Researcher: How does the starting antibody Fv sit on its target, an RNA polymerase sigma subunit from Paenibacillus?

Target: MPDASNRSEHARVQSIVEQVQQGSTEAYSELIHIFQRRIYVYCHYLLGNNEEAEDAVQEVLVKGFYEIRRFRPGVSYSAWLYRIAYNHCMNVLKKRKRQRSIIQDYIFSYSSRIAGEVDHSDQIDQLLEQLKPEEKHILILKVIEQYTFDEMEAITGIRNVTLRKKYERIRKKLSSTKQKGGILHARSYGTTK

Starting design: VH: EVQLQQSGGELAKPGASVKMSCKSSGYTYTLFSEHWAKQAAGAGLEWIGYIYPYFGLAAYNAAFKGKATLAADKSSSTAYMAAAALTSEDSAVYYCARYSYDVLPYWGQGTTLTVSS VL: DVLMTQAPLTLPVSLGDQASISCRSSQAVLDSHGDDLLEWYLQKPGQSPALLIYKAFNRASGVPDRFSGSGSGTDFTLKISRVEAEDLGVYYCFQDYHVPFTFGGGTKLEIK

Modeller: All structures and outcomes here are computed, not measured, and numbering is sequential along each chain. The Fv lies across a largely helical surface. Heavy-chain CDR-H2 covers a hydrophobic patch, where Phe55 meets target Tyr28, Ile32, Leu61, Val62 and Phe65. Light-chain CDR-L1 faces charged target residues, including Glu9 and Arg38, and CDR-L3 reaches target Arg12 and His33.

Researcher: What happens with light-chain D96E, Y97H and F101L together?

Modeller: Predicted binding is greatly reduced. In the incumbent, light-chain Asp96 and Phe101 touch target His33, while Tyr97 hydrogen-bonds to target Glu9 and Arg12. The candidate cannot be placed reliably, and no single substitution can be blamed.

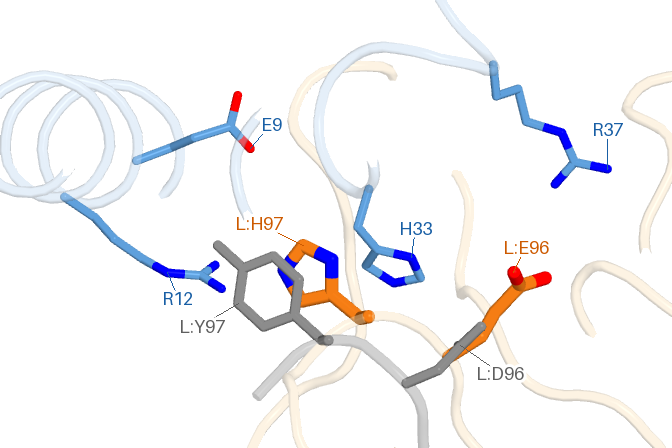
Light-chain Y97H and D96E near target Glu9, Arg12, His33 and Arg37, with old side chains gray, new ones orange and target residues blue. Only one of the repeated predictions is pictured each time, with dashes for its possible hydrogen bonds; only those that persist from model to model count as bonds in the text.

Researcher: And light-chain Y97L alone?

Modeller: The modelled interaction gets much weaker. Leucine has neither the ring nor the hydroxyl of the tyrosine that reaches target Glu9 and Arg12. Either could matter, but the pose is too uncertain to tell.

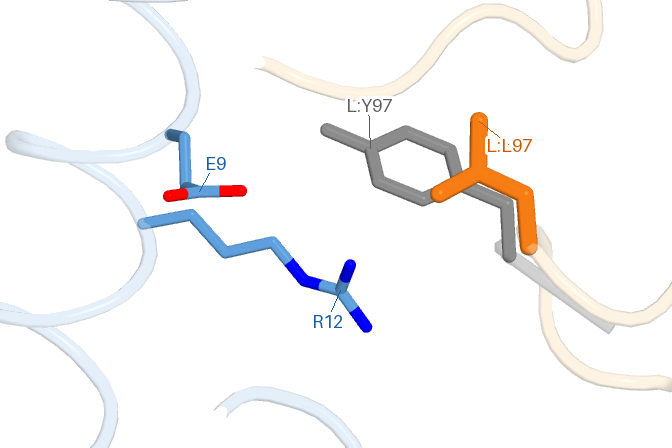
Light-chain Y97L with target Glu9 and Arg12.

Researcher: What about heavy-chain A59Y?

Modeller: This candidate is far less likely to bind, by the model. The alanine only grazes target Ser29, and the tyrosine version finds no dependable placement. There may be too little room for a ring.

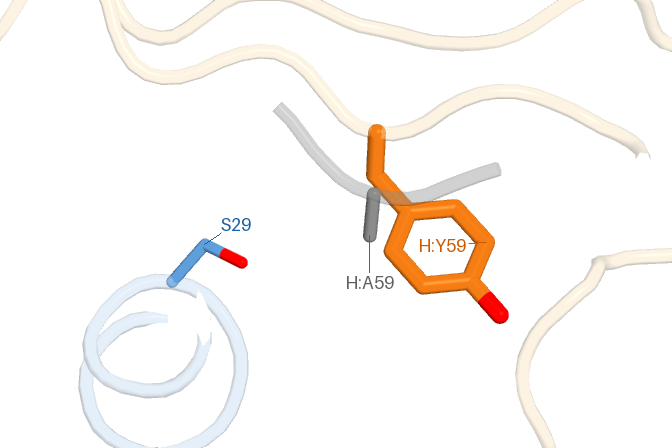
Heavy-chain A59Y beside target Ser29.

Researcher: How does heavy-chain L31M fare?

Modeller: Predicted binding is improved, and this becomes the incumbent. Leucine rests against target Glu54 and Gln58, whereas methionine meets Gln58 and Leu61. Its longer, unbranched side chain probably reaches the hydrophobic patch more easily. Light-chain Leu30 also gains a backbone hydrogen bond to target Ser5.

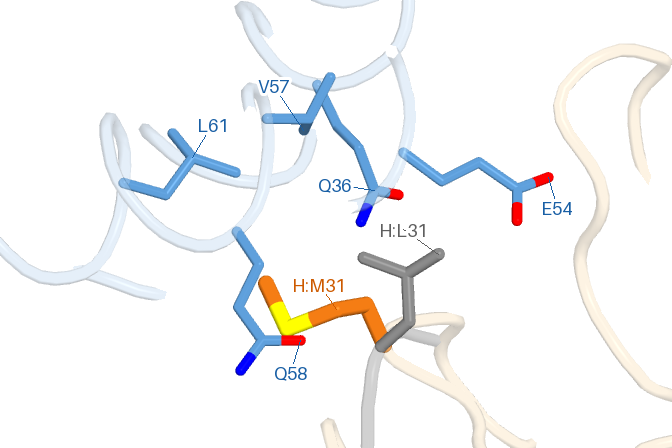
Heavy-chain L31M among target Gln36, Glu54, Gln58 and Leu61.

Researcher: And heavy-chain M31H at the same position?

Modeller: The predicted effect is strongly negative. No trustworthy pose emerges, but a rigid, polar ring plausibly fits against target Gln58 and Leu61 less well than flexible methionine.

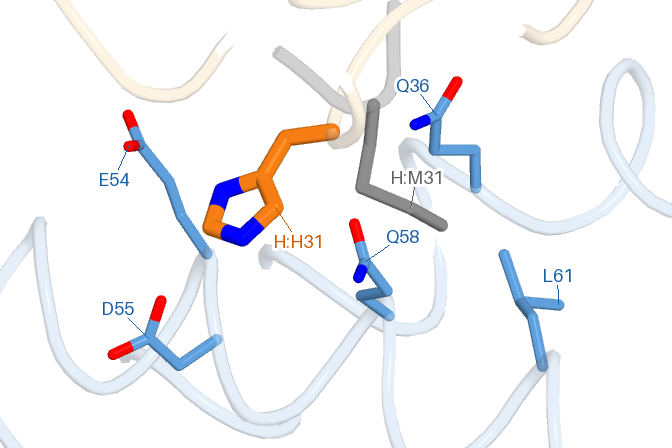
Heavy-chain M31H among target Gln36, Glu54, Gln58 and Leu61.

Researcher: What does light-chain S32Y do?

Modeller: It is predicted to bind more weakly. The serine, in CDR-L1, hydrogen-bonds to target Glu9 and Arg38. Tyrosine still touches both but bonds to target Glu145 instead. The pose shifts, parting light-chain Asp31 from its salt bridge with target Arg38, and heavy-chain Met31 from target Leu61.

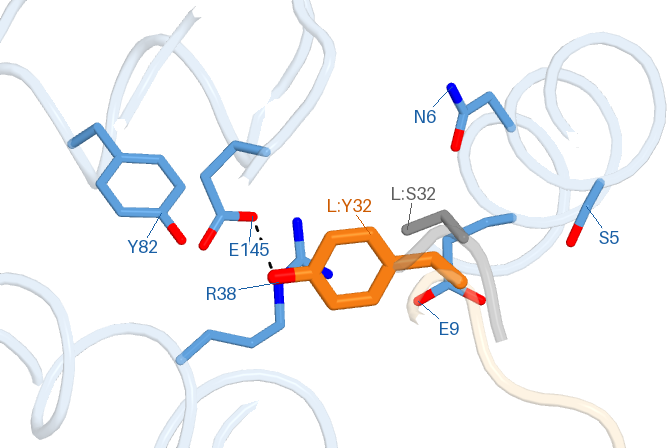
Light-chain S32Y with target Asn6, Glu9, Arg38 and Glu145.

Researcher: What about heavy-chain Y50E?

Modeller: Predicted binding is sharply reduced. The tyrosine lies against target Ser29 and hydrogen-bonds to it, while the candidate has no clear docking position. Glutamate removes the ring and may bring negative charge too close to target Glu30.

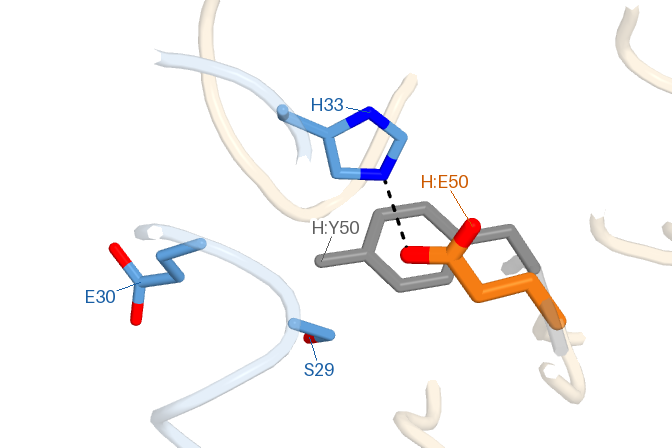
Heavy-chain Y50E near target Ser29, Glu30 and His33.

Researcher: And heavy-chain Y54F?

Modeller: The modelled interaction gets stronger, so Phe54 joins Met31 in the incumbent. Both rings touch target Gln58 and Val62, and the hydroxyl had no evident partner, so removing it may suit this partly hydrophobic spot. Heavy-chain Tyr29 also gains a hydrogen bond to the backbone of target Glu54.

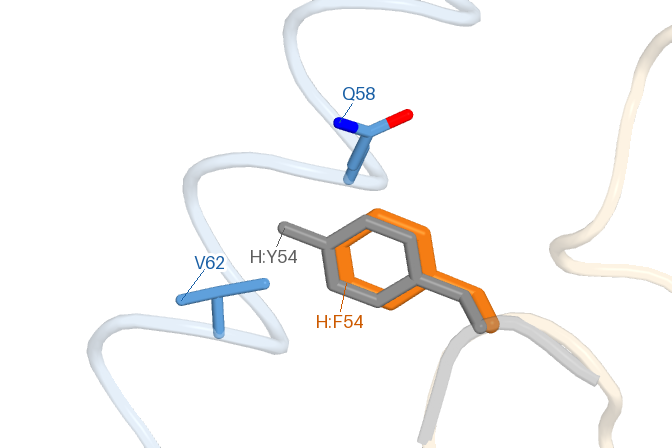
Heavy-chain Y54F against target Gln58 and Val62.

Researcher: What if heavy-chain Y29R, M31Y and Y50D are combined?

Modeller: The candidate is predicted to bind much more weakly. It replaces the residues meeting target Glu54, Leu61 and Ser29 all at once, and its placement is unreliable. The result echoes the earlier ring at position 31 and acid at position 50, without isolating either.

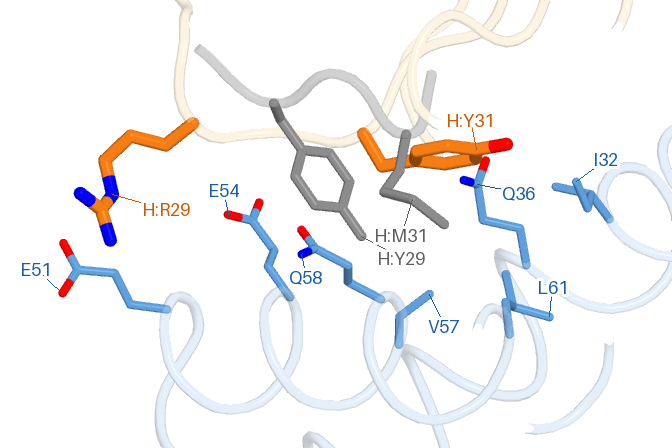
Heavy-chain Y29R and M31Y laid onto the earlier pose, near target Gln36, Glu54, Gln58 and Leu61.

Researcher: How about heavy-chain Y29L, A58T and Y101F?

Modeller: The predicted effect is negative. Thr58 adds a hydrogen bond to target Glu26, but Leu29 makes no lasting contact, and Phe101 stays against target Tyr40 without its hydroxyl. Both former tyrosines hydrogen-bonded to target Glu54, so losing that anchorage may outweigh the gain, though the effects cannot be separated.

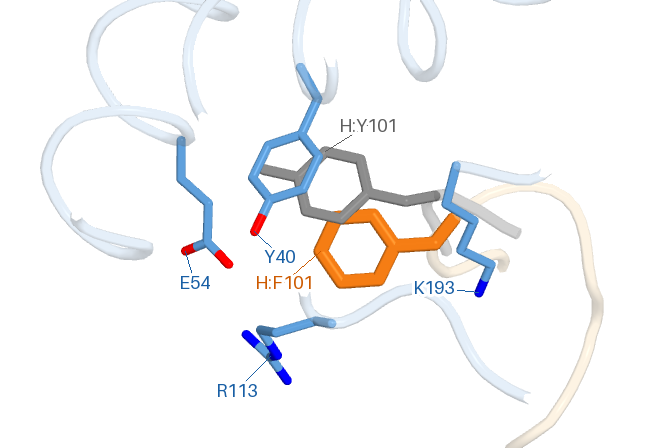
Heavy-chain Y101F near target Tyr40 and Glu54, with the old binder laid onto the new pose.

Researcher: What happens with light-chain S32N?

Modeller: Predicted binding is heavily reduced. Asparagine still touches target Asn6 and Glu9 but loses serine's hydrogen bonds, and the salt bridge from light-chain Asp31 to target Arg38 disappears. Polarity alone seems insufficient here.

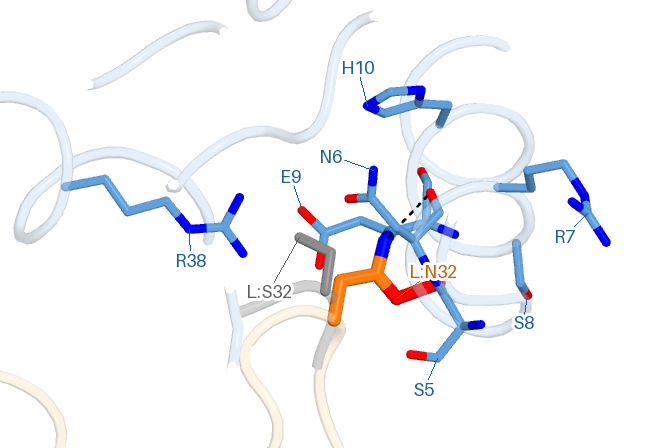
Light-chain S32N with target Asn6, Glu9 and Arg38.

Researcher: And light-chain S32P?

Modeller: The modelled interaction gets far weaker. Proline has no hydroxyl or backbone NH to donate, and merely touches target Glu9. Light-chain His33 gains a hydrogen bond to target Arg38, but the Asp31 salt bridge goes, as does that between heavy-chain Asp102 and target Arg37.

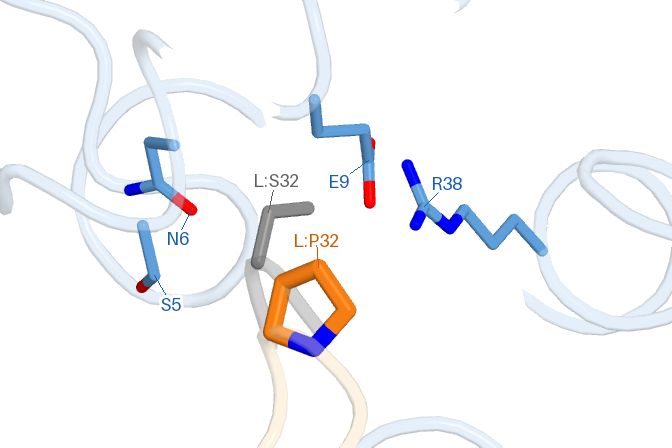
Light-chain S32P with target Asn6, Glu9 and Arg38.

Researcher: What does light-chain F101A do?

Modeller: It makes the design much less likely to bind, by the model. Alanine cannot keep phenylalanine's contact with target His33. Heavy-chain Tyr99 also leaves that histidine, and heavy-chain Tyr50 loses its hydrogen bond to target Ser29, suggesting that the ring supports its neighbours too.

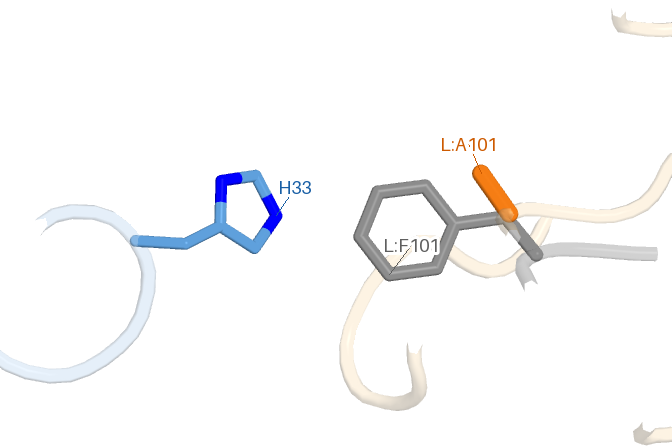
Light-chain F101A beside target His33.

Researcher: How does heavy-chain Y50W compare?

Modeller: Predicted binding is reduced. Tryptophan keeps a hydrogen bond to target Ser29 and additionally touches Glu30 and His33. The contacts do not explain the loss, and they show that touching more of the target need not help.

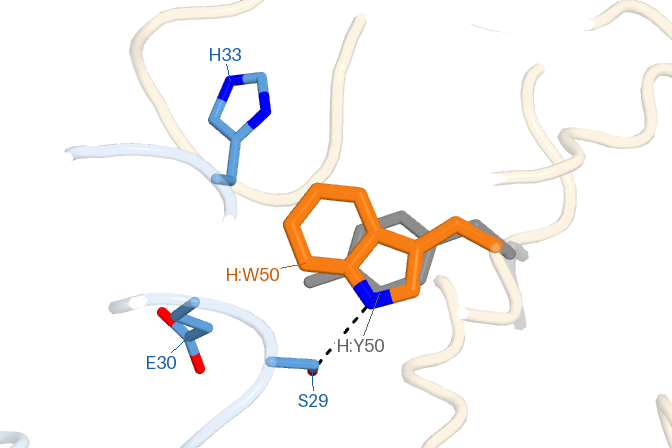
Heavy-chain Y50W with target Ser29, Glu30 and His33.

Researcher: What about heavy-chain T30K with light-chain H33Q and H98L?

Modeller: This candidate is predicted to bind more tightly, and all three substitutions enter the incumbent. Light-chain Leu98 lies against target Arg12, which histidine only brushed, perhaps favoring the arginine's aliphatic stem. Light-chain Gln33 stays on target Arg38 but drops the hydrogen bond to Glu145. Heavy-chain Lys30 just reaches target Gln58.

Elsewhere, heavy-chain Tyr29 switches its hydrogen bond from target Glu54 to Gln36. Heavy-chain Tyr52 loses its bond to target His33, and light-chain Tyr97 its bond to target Glu9, so that last bond appears dispensable. The credit belongs to the set.

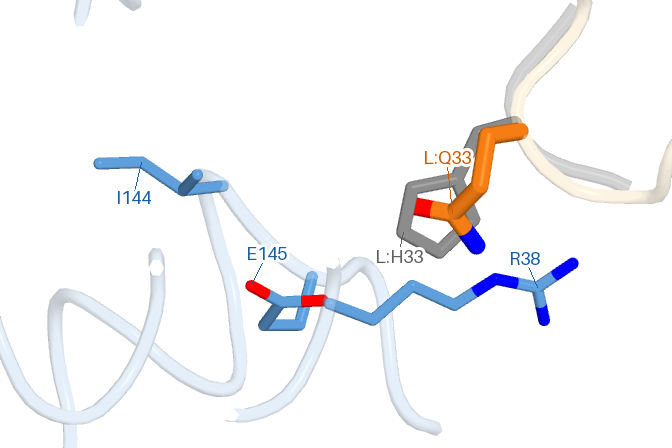
Light-chain H33Q near target Arg38, Ile144 and Glu145.

Researcher: And light-chain S32L?

Modeller: The predicted effect is negative. Leucine touches target Asn6, Glu9 and Arg38 without serine's hydrogen bonds. As with tyrosine, asparagine and proline, light-chain Asp31 loses its salt bridge, which suggests that the small serine helps hold target Arg38 in place.

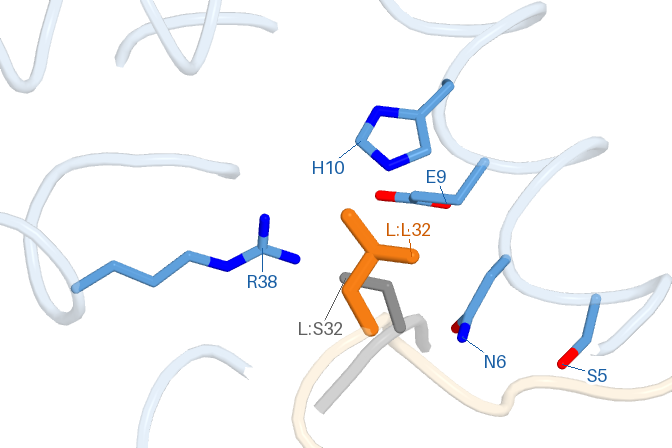
Light-chain S32L with target Asn6, Glu9 and Arg38.

Researcher: What does heavy-chain Y29W do?

Modeller: Predicted binding is essentially unchanged, so the incumbent stays. Tryptophan keeps the hydrogen bond to target Gln36 and the contact with Glu54, and extends to Tyr40 and Val57. Heavy-chain Lys30 gains a salt bridge with target Asp55, while light-chain Ser32 sits less closely against target Glu9. These changes may offset each other.

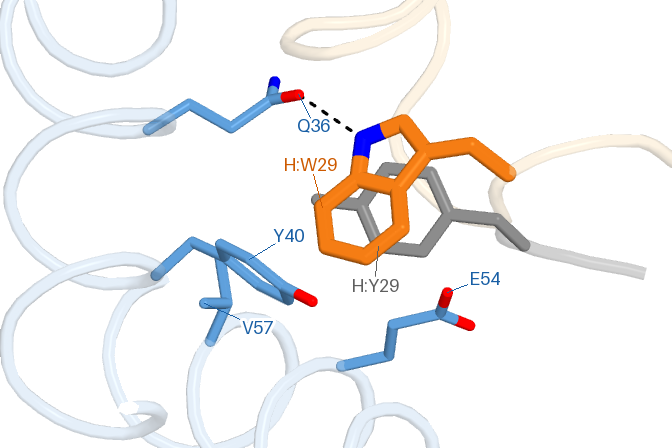
Heavy-chain Y29W with target Gln36, Tyr40, Glu54 and Val57.

Researcher: Which design is best overall?

Modeller: The one carrying heavy-chain T30K, L31M and Y54F with light-chain H33Q and H98L. Its predicted binding is greatly improved over the start, and its interface is modelled with confidence.

Final design: VH: EVQLQQSGGELAKPGASVKMSCKSSGYTYKMFSEHWAKQAAGAGLEWIGYIYPFFGLAAYNAAFKGKATLAADKSSSTAYMAAAALTSEDSAVYYCARYSYDVLPYWGQGTTLTVSS VL: DVLMTQAPLTLPVSLGDQASISCRSSQAVLDSQGDDLLEWYLQKPGQSPALLIYKAFNRASGVPDRFSGSGSGTDFTLKISRVEAEDLGVYYCFQDYLVPFTFGGGTKLEIK

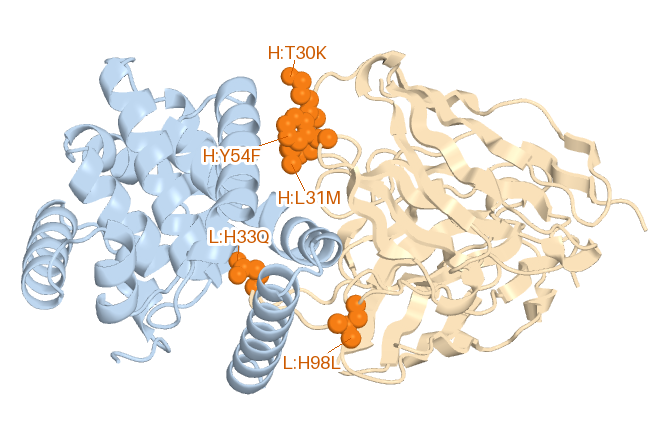
The final complex, with the target pale blue, the binder pale orange and side chains that differ from the start as orange spheres.

Researcher: What does this target want from a binder?

Modeller: The predictions favor nonpolar side chains at the patch around target Leu61 and Val62: flexible methionine at heavy-chain 31 and phenylalanine at 54, beside the untested Phe55. Target Ser29 suits tyrosine at heavy-chain 50, with small Ala59 nearby. Heavy-chain 29 accepts either tyrosine or tryptophan, each hydrogen-bonding to target Gln36.

On the light chain, they favor Ser32 bonding to target Glu9 and Arg38, alongside the Asp31 salt bridge. They also favor Phe101 against target His33 and Tyr97 at target Arg12, with Leu98 supported only as part of a set.

The changes to avoid, by the model, are replacing light-chain Ser32, stripping the ring from light-chain 97 or 101, putting an acid or tryptophan at heavy-chain 50, and introducing rings at heavy-chain 31 or 59.